# Substitutions in a minibinder against an NTF2 fold protein

A proline sat in a loop at the heart of the target site, offering a nonpolar ring flanked by backbone groups available for hydrogen bonds. The target was an NTF2 fold domain-containing protein from Pseudomonadaceae, and its partner was an 89-residue minibinder. All structures and binding changes described here were computed, not measured.

Target sequence: MSKSALLLIPFIVGAANADSTCPETQASQAMAVTSSIHAIKIAKSAMLKIYEPEYLAGFEPFAAEKTNNIWHVHGTLLPEMLGGTPESEVCATTGEVLETYHSQ

Starting binder: MASYTLEINVKDPEELEEAKEFIKDQVEQLQERLKKQYKDIEISITYSISDVKEKGKEIKLEAVDKDGKILVEMTIKQKGNKIKGEIKV

The predicted pose of the binder on its target:
Amino acid sequence: MSKSALLLIPFIVGAANADSTCPETQASQAMAVTSSIHAIKIAKSAMLKIYEPEYLAGFEPFAAEKTNNIWHVHGTLLPEMLGGTPESEVCATTGEVLETYHSQ
Amino acid sequence: MASYTLEINVKDPEELEEAKEFIKDQVEQLQERLKKQYKDIEISITYSISDVKEKGKEIKLEAVDKDGKILVEMTIKQKGNKIKGEIKV
């Protein structure tokens, strides 16, 4: 087995990524997450499985930007803070959380 | 510093009220966080009504330190069924 197709197990014509688990726009009423408010709520629920509520509060407010069909949710880093914020990628078409991580 | 943008497209009056409460909560959370992190800051909040085709409202929050330096600026604008928020640090 070659490096498991780049050290992963990609058996579908390509690597698993947001596009393979986050389909493009379907019928006009198929979008599960149509606002940044909903994206933020979904993302914070996923973050609460990893982080304590008090920790997440230290990065409020959370904001969301959509690129194509993916909402990128992130916290706010104030001046003089080091590091990054909790972040999450939410699929707009399905509402699934594709990734939750901490930026640097 | 990086700027953050929050954009909300509302479809009906119930979504609009939910968005307003969400924005109010975000403003309050930012205020509390700023007050805990900085001791000598002034936070001002300005409300205005835009006089453009799509009549809208604007909320601006500024946090400045004792030397007058702007630490954080949050602007929230509503135009029709779209609410746009921006945080600049």
């Amino acid at each position: 087995m070659s490096k498991s197709a780049l050290l992963l197990i990609p058996f579908i014509v390509g690597a698993a990524n947001a596009d393979s688990t986050c389909p493009e726009t379907q019928a006009s009423q198929a979008m599960a997450v149509t606002s940044s408010i909903h994206a933020i709520k979904i993302a914070k629920s996923a973050m609460l499985k990893i982080y304590e509520p008090e920790y997440l509060a230290g990065f409020e407010p959370f904001a969301a930007e959509k690129t194509n069909n993916i909402w990128h949710v992130h916290g706010t880093l104030l001046p003089e803070m080091l590091g990054g914020t909790p972040e999450s990628e939410v699929c707009a078409t399905t509402g699934e959380v594709l990734e939750t991580y901490h930026s640097q | 510093m990086a700027s953050y943008t929050l954009e909300i497209n509302v479809k009906d009056p119930e979504e609009l009220e939910e968005a307003k409460e969400f924005i109010k909560d975000q403003v309050e959370q930012l205020q509390e966080r700023l007050k805990k992190q900085y001791k000598d800051i002034e936070i001002s909040i300005t409300y205005s009504i835009s006089d453009v085709k799509e009549k809208g409202k604007e909320i601006k929050l500024e946090a400045v330190d004792k030397d007058g330096k702007i630490l954080v600026e949050m602007t929230i604008k509503q135009k029709g069924n779209k609410i746009k928020g921006e945080i600049k640090v």

That proline was the target's Pro61. The binder's first helix ran past it, reaching from target Ile37 and Ile40 to Leu78, while the binder's first strand met target Ser36, Glu65, His74 and Thr76. Each design was made from, and compared with, the best binder so far, called the template.

## Q26W

The Q26W variant was predicted to engage the target more strongly than the starting binder did. Gln26, in the first helix, had packed on target Pro61 and hydrogen-bonded to the Phe62 backbone. Tryptophan did both, and its broad ring probably made a better partner for proline. Elsewhere, binder Tyr4 gained a hydrogen bond to the target's Leu77 backbone, and binder Thr5 formed new ones with Ala64 and Glu65. This design became the template.

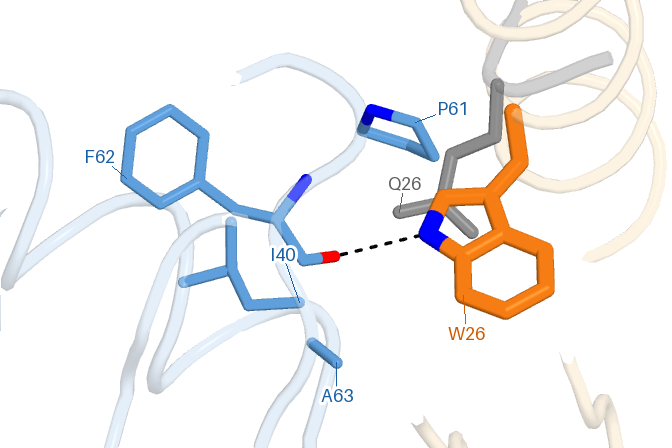
Q26W beside Ile40, Pro61, Phe62 and Ala63, with the old side chain gray, the new one orange and target residues blue. These views use one predicted model apiece and draw its polar contacts as dashes; the discussion ignores those that don't recur across predictions.

## F22Y+L30V

What F22Y+L30V did, according to the prediction, was sharply reduce binding. In the binder's first helix, Phe22 had rested on target Ile37 and Ile40, and Leu30 on Pro61. The variant could not be placed reliably on the target, so this design could not separate the effect of the added hydroxyl from that of the shorter side chain. The template was kept.

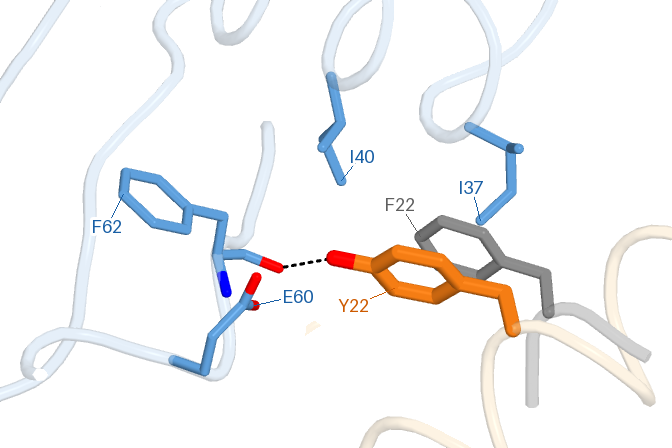
F22Y with target Ile37, Ile40, Glu60 and Phe62.

## L6F+Q29L

The sequence containing L6F+Q29L was predicted to bind more tightly than the template. Position 6, in the first strand, only grazed the target before and after. In the helix, Gln29 had packed on target Glu60 and Pro61, whereas leucine packed on Glu60 alone. Binder Tyr4 gained contact with target Gly75, Glu7 a backbone hydrogen bond with Ser36, and Glu18 contact with Ile37. The binder may have seated better overall, but neither substitution could be credited alone. Both were carried forward.

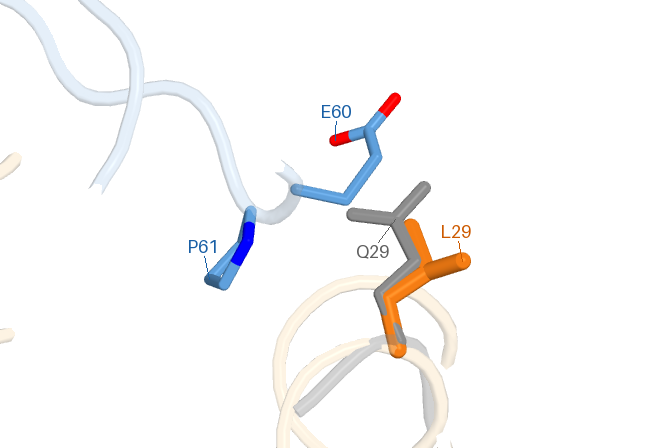
Q29L with target Glu60 and Pro61.

## N9P

In the modelled complex, the N9P variant bound more favorably than the template. Asn9, in the first strand, had made no lasting contact, while proline packed on the target's Thr34 and Ser35. Proline also restricts the backbone, which may have steadied this stretch. Binder Glu7 gained packing on target Trp71, although Glu18 lost its salt bridge to target Lys41 and Val72 its contact with Pro79. N9P joined the template.

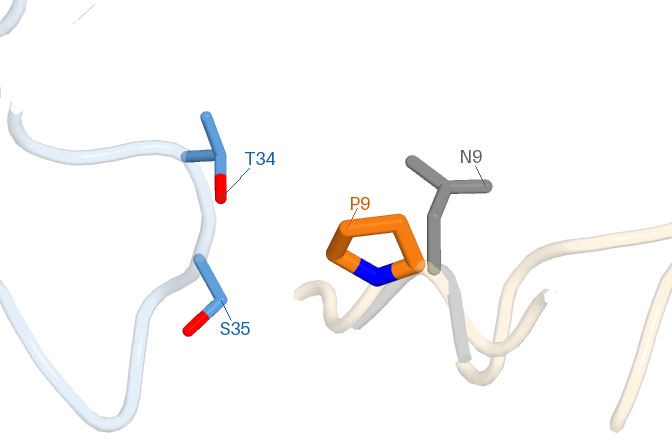
N9P with target Thr34 and Ser35.

## A19V

The A19V variant was predicted to engage the target less strongly than the template did. Both side chains only brushed target Ile37, and binder Val72 regained contact with Pro79, so the contacts did not explain the decline. Valine's poorer fit to helices was one possible cause. Ala19 stayed.

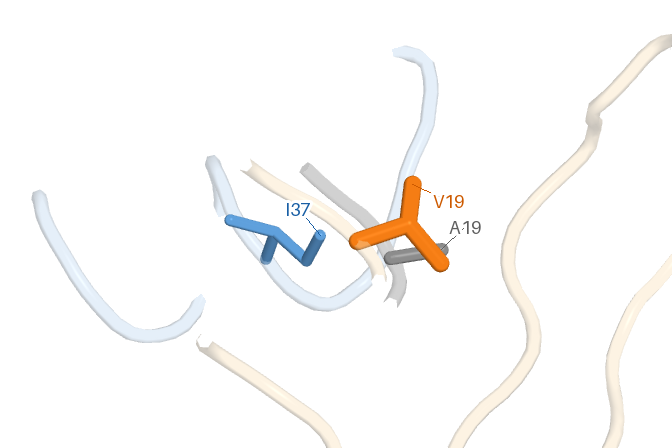
A19V with target Ile37.

## F22H+L30I

F22H+L30I greatly reduced predicted binding. It put a polar ring where Phe22 had covered target Ile37 and Ile40, and a β-branched side chain where Leu30 had met Pro61. Either could have disturbed the helix's nonpolar face, but no dependable binding arrangement emerged to show how. Neither was adopted.

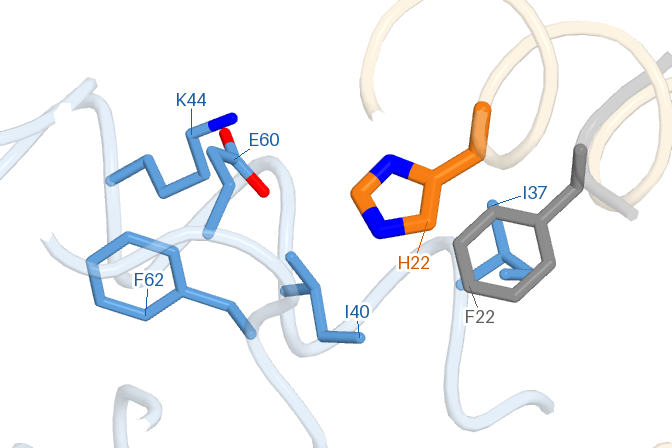
F22H with target Ile37, Ile40, Lys44, Glu60 and Phe62.

## F22Y

The sequence containing F22Y alone was predicted to bind far more loosely than the template. Tyrosine still packed on target Ile37 and Ile40, and even added a hydrogen bond to the Phe62 backbone. However, binder Tyr4, Glu7 and Glu18 lost their packing on target Gly75, Trp71 and Ile37, respectively. Accommodating the hydroxyl may have shifted the binder, costing more than the new bond repaid. Phe22 stayed.

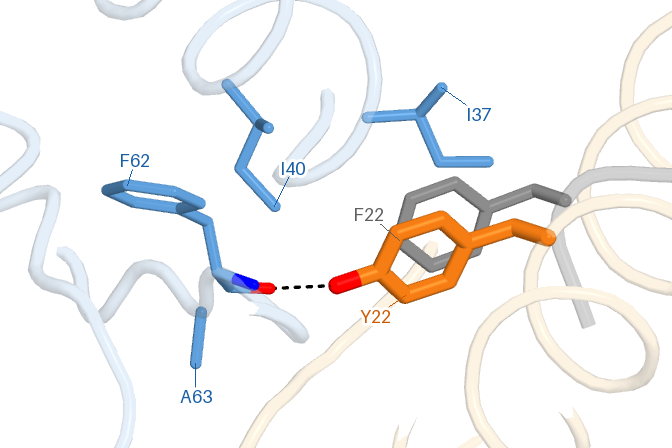
F22Y with target Ile37, Ile40, Phe62 and Ala63.

## L30Q+L71F

In the calculations, the L30Q+L71F variant bound much less favorably than the template. Glutamine put a polar amide where Leu30 had packed on target Pro61, while phenylalanine enlarged a residue in the binder's fourth strand that had scarcely reached Pro79. With the variant's placement uncertain, the cause remained open. Both leucines were kept.

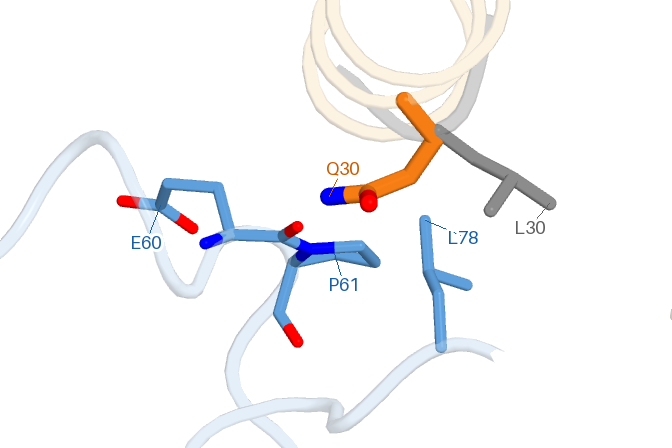
L30Q, with the variant laid onto the earlier design's pose, near target Glu60, Pro61 and Leu78.

## Q37A+I87Y

The Q37A+I87Y variant was predicted to engage the target far less strongly than the template did. Alanine gave up most of the packing that binder Gln37 had made on target Leu78. In the fifth strand, Ile87 had touched Pro61, whereas tyrosine lay against Ala63 and Thr76 and hydrogen-bonded to the latter. Binder Tyr4 lost packing on target Gly75 and Leu77, and Thr5 its backbone bond with Ala64, suggesting that the first strand had shifted. The pair was dropped.

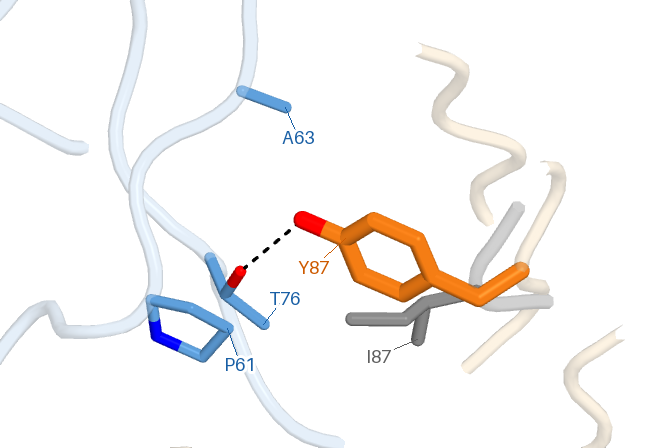
I87Y with target Pro61, Ala63 and Thr76.

## L29K

L29K left predicted binding about as it was. Lysine kept leucine's packing on target Glu60 and added a salt bridge to it, while binder Arg33 gained a hydrogen bond to Thr76. The new positive charge also lay near target Lys44, so attraction and repulsion may have cancelled. The template kept Leu29.

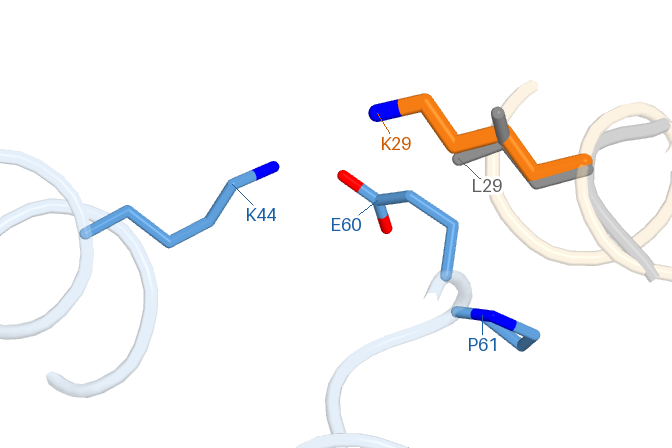
L29K with target Lys44, Glu60 and Pro61.

## Y4W

The sequence containing Y4W was predicted to bind much more loosely than the template. Binder Tyr4 had lain along target His74, Gly75, Thr76 and Leu77, hydrogen-bonding to the Leu77 backbone. Tryptophan kept only the His74 and Thr76 packing, and binder Glu7 lost contact with target Trp71. Tyrosine's shape and hydroxyl apparently suited this stretch better than a larger ring did, and it stayed.

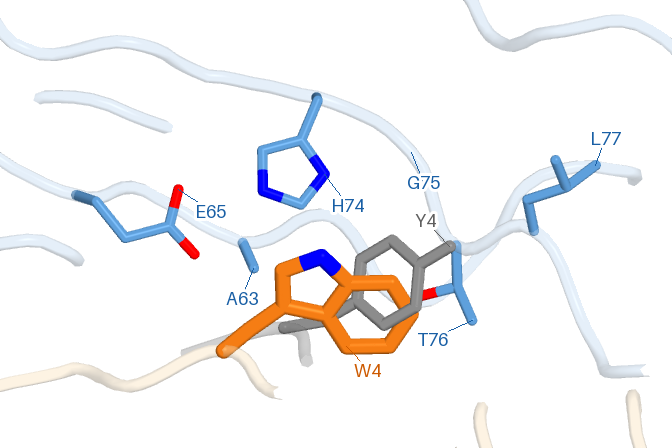
Y4W with target Ala63, Glu65, His74, Gly75, Thr76 and Leu77.

## V89L

In the modelled complex, the V89L variant bound far less favorably than the template. Val89, the binder's last residue, had packed on target Pro79, but leucine merely skimmed Thr76, Leu77 and Pro79. Binder Tyr4 lost packing on Gly75 and Leu77, and Glu7 on Trp71. The longer side chain may have fitted poorly and displaced the first strand. Val89 stayed.

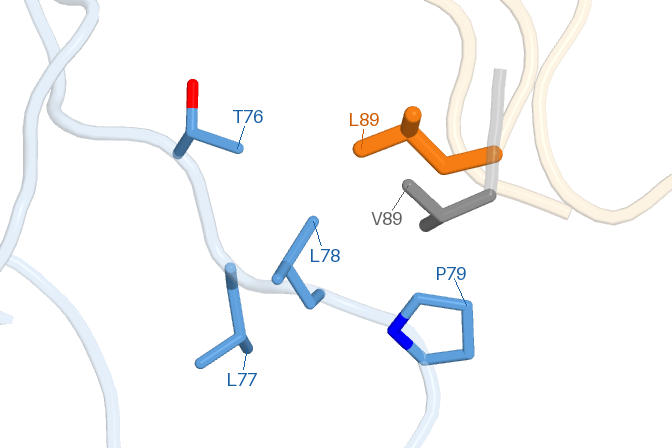
V89L with target Thr76, Leu77, Leu78 and Pro79.

## L30F

The L30F variant was predicted to engage the target less strongly than the template did. Phenylalanine packed on target Pro61 just as leucine had, so the contacts offered no clear explanation. A rigid ring may simply have fitted this spot less well. Leu30 was retained.

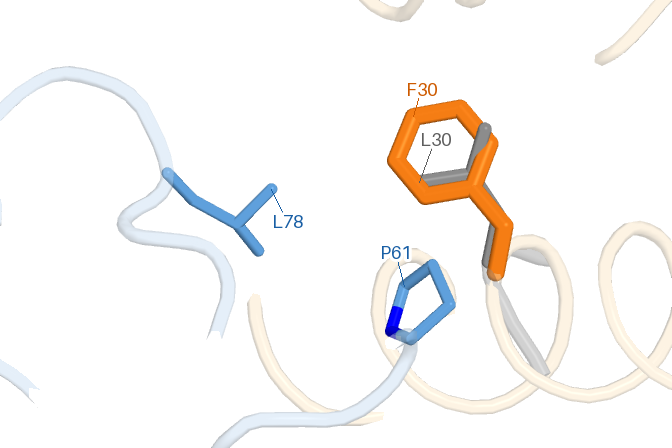
L30F with target Pro61 and Leu78.

## W26E+L30V

What W26E+L30V did was cut predicted binding severely. Binder Trp26, by now without its Phe62 hydrogen bond, and Leu30 had both packed on target Pro61. Shrinking both plausibly uncovered the proline, and glutamate brought negative charge toward target Glu60. No trustworthy placement was found to test either idea, and the template stood.

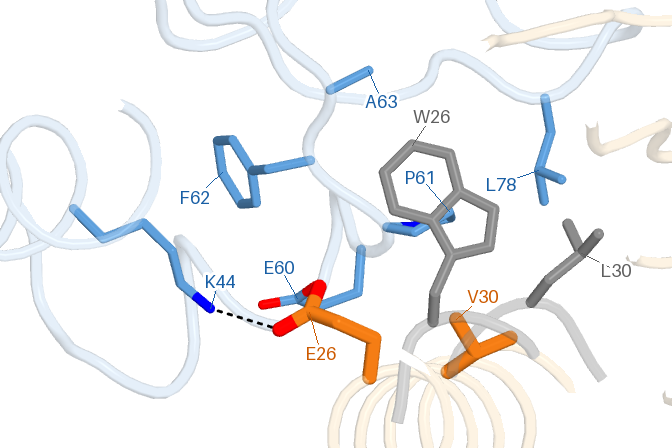
W26E+L30V with target Lys44, Glu60, Pro61, Phe62, Ala63 and Leu78.

## I87L

The sequence containing I87L was predicted to bind about as tightly as the template. Leucine lost isoleucine's contact with target Pro61 and only grazed Thr76. Meanwhile, binder Arg33 gained a hydrogen bond to Thr76 and Val72 packed on Pro79, which perhaps compensated. Ile87 stayed.

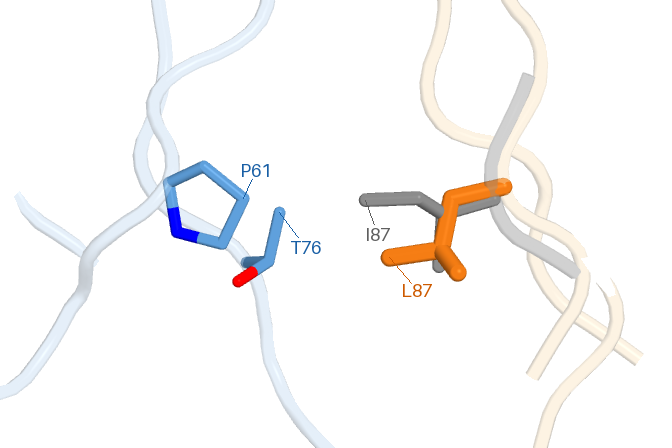
I87L with target Pro61 and Thr76.

## F6Y+R33Y

In the calculations, the F6Y+R33Y variant bound much less favorably than the template, and its position on the target was uncertain. Binder Phe6 had made only glancing contact. Arg33, however, had hydrogen-bonded to the backbone of target Gly58, Phe59, Glu60 and Thr76, and packed on Gly58, Phe59, Leu78 and Met81. Tyrosine cannot reproduce arginine's fan of hydrogen-bond donors, making R33Y the likelier cause, though it was not tested alone. Neither was kept.

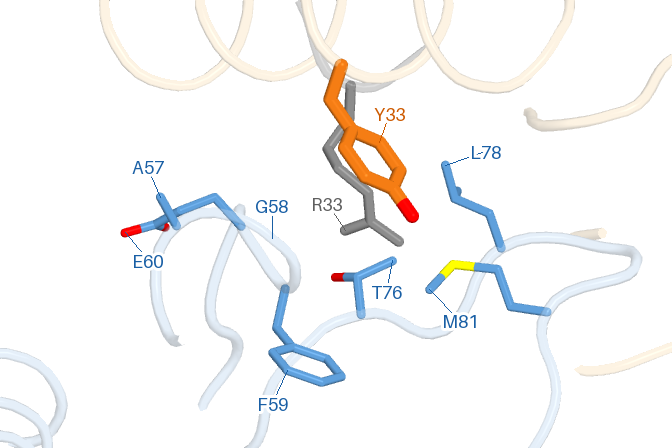
R33Y, with the variant laid onto the earlier design's pose, near target Gly58, Phe59, Glu60, Thr76, Leu78 and Met81.

## Y4W+V89I

The Y4W+V89I variant was predicted to engage the target far less strongly than the template did. Ile89 kept valine's packing on target Pro79 and added Leu78. Trp4 reached Ala63 and Glu65 but again lost Gly75 and Leu77, while binder Thr5 lost hydrogen bonds with Ala64 and Glu65, and Glu7 its Trp71 contact. Y4W alone had already caused a large decline, so isoleucine's own effect remained unclear. The template was unchanged.

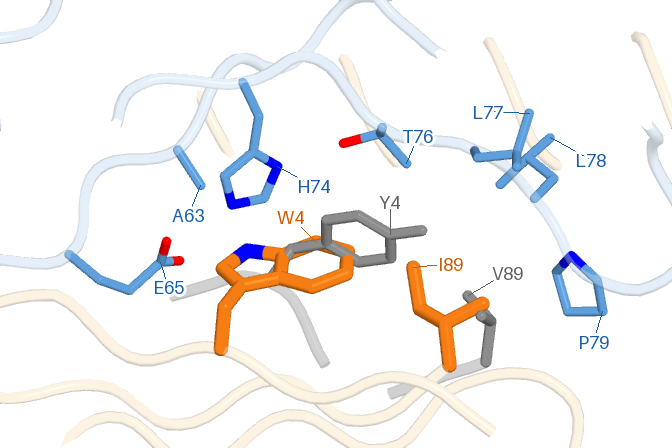
Y4W+V89I with target Ala63, Glu65, His74, Thr76, Leu77, Leu78 and Pro79.

## L30W

L30W reduced predicted binding. Tryptophan kept leucine's contact with target Pro61 and extended to Thr76 and Leu78. Its bulk seemed to rearrange the interface: binder Tyr4 traded target Gly75 and Leu77 for Ala63, Leu29 reached Pro61, and Arg33 gained a hydrogen bond to Thr76 but lost packing on Gly58. Leu30 stayed.

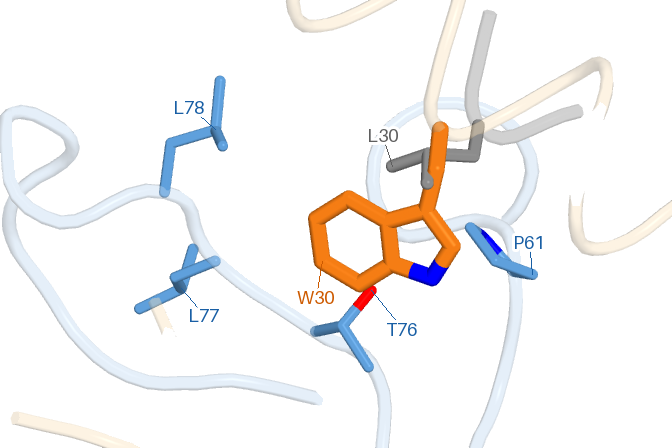
L30W with target Pro61, Thr76, Leu77 and Leu78.

## Y4Q+Q37L

The sequence containing Y4Q+Q37L was predicted to bind far more loosely than the template. Binder Leu37 packed on target Leu78 as glutamine had, and Tyr38 gained contact with Glu80. Gln4 kept His74 and Thr76 and hydrogen-bonded to Thr76, but lost tyrosine's Gly75 and Leu77 contacts, while binder Glu7 left Trp71. The resemblance to Y4W pointed toward position 4 without proving it. Neither substitution was adopted.

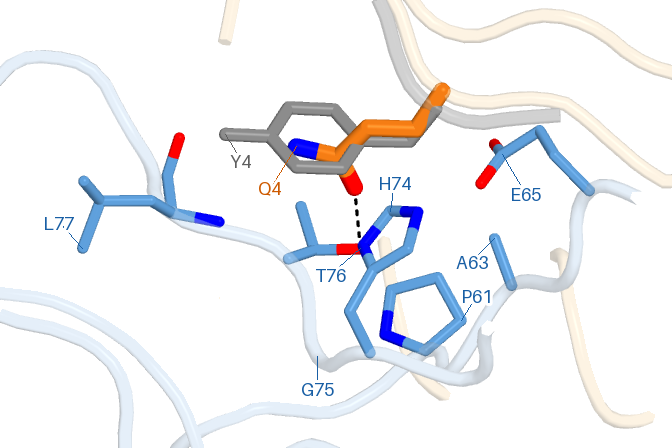
Y4Q with target Pro61, Ala63, Glu65, His74, Gly75, Thr76 and Leu77.

## The resulting binder

The best design carried L6F+N9P+Q26W+Q29L. It was predicted to bind far better than the starting binder, with a confidently modelled interface.

Final sequence: MASYTFEIPVKDPEELEEAKEFIKDWVELLQERLKKQYKDIEISITYSISDVKEKGKEIKLEAVDKDGKILVEMTIKQKGNKIKGEIKV

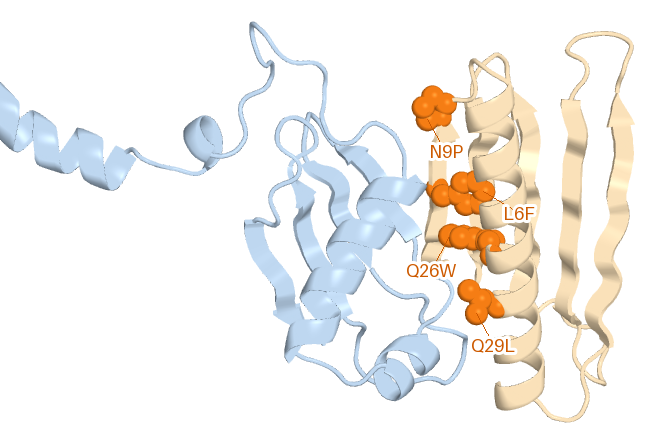
The whole final complex, with the target pale blue, the binder pale orange and side chains that differ from the start as orange spheres.

## What the target wanted

The predictions favored nonpolar cover for target Pro61, supplied by binder Trp26 and Leu30, with aromatic rings at position 30 faring worse. Against target Ile37 and Ile40, they preferred Phe22 without an added hydroxyl. Binder Arg33 appeared to anchor the helix through hydrogen bonds to the target's loop backbones.

Along the first strand, the models favored Tyr4 against target His74 through Leu77, backbone pairing by Thr5 and Glu7, and Pro9 against Thr34 and Ser35. Compact Val89 suited target Pro79. Position 29 accepted leucine or lysine, and position 87 isoleucine or leucine.

The predictions argued against extra bulk at binder positions 4, 19, 30 and 89. New contacts often failed to pay when existing ones were lost, especially the packing of binder Tyr4 on target Gly75 and Leu77, and of binder Glu7 on target Trp71.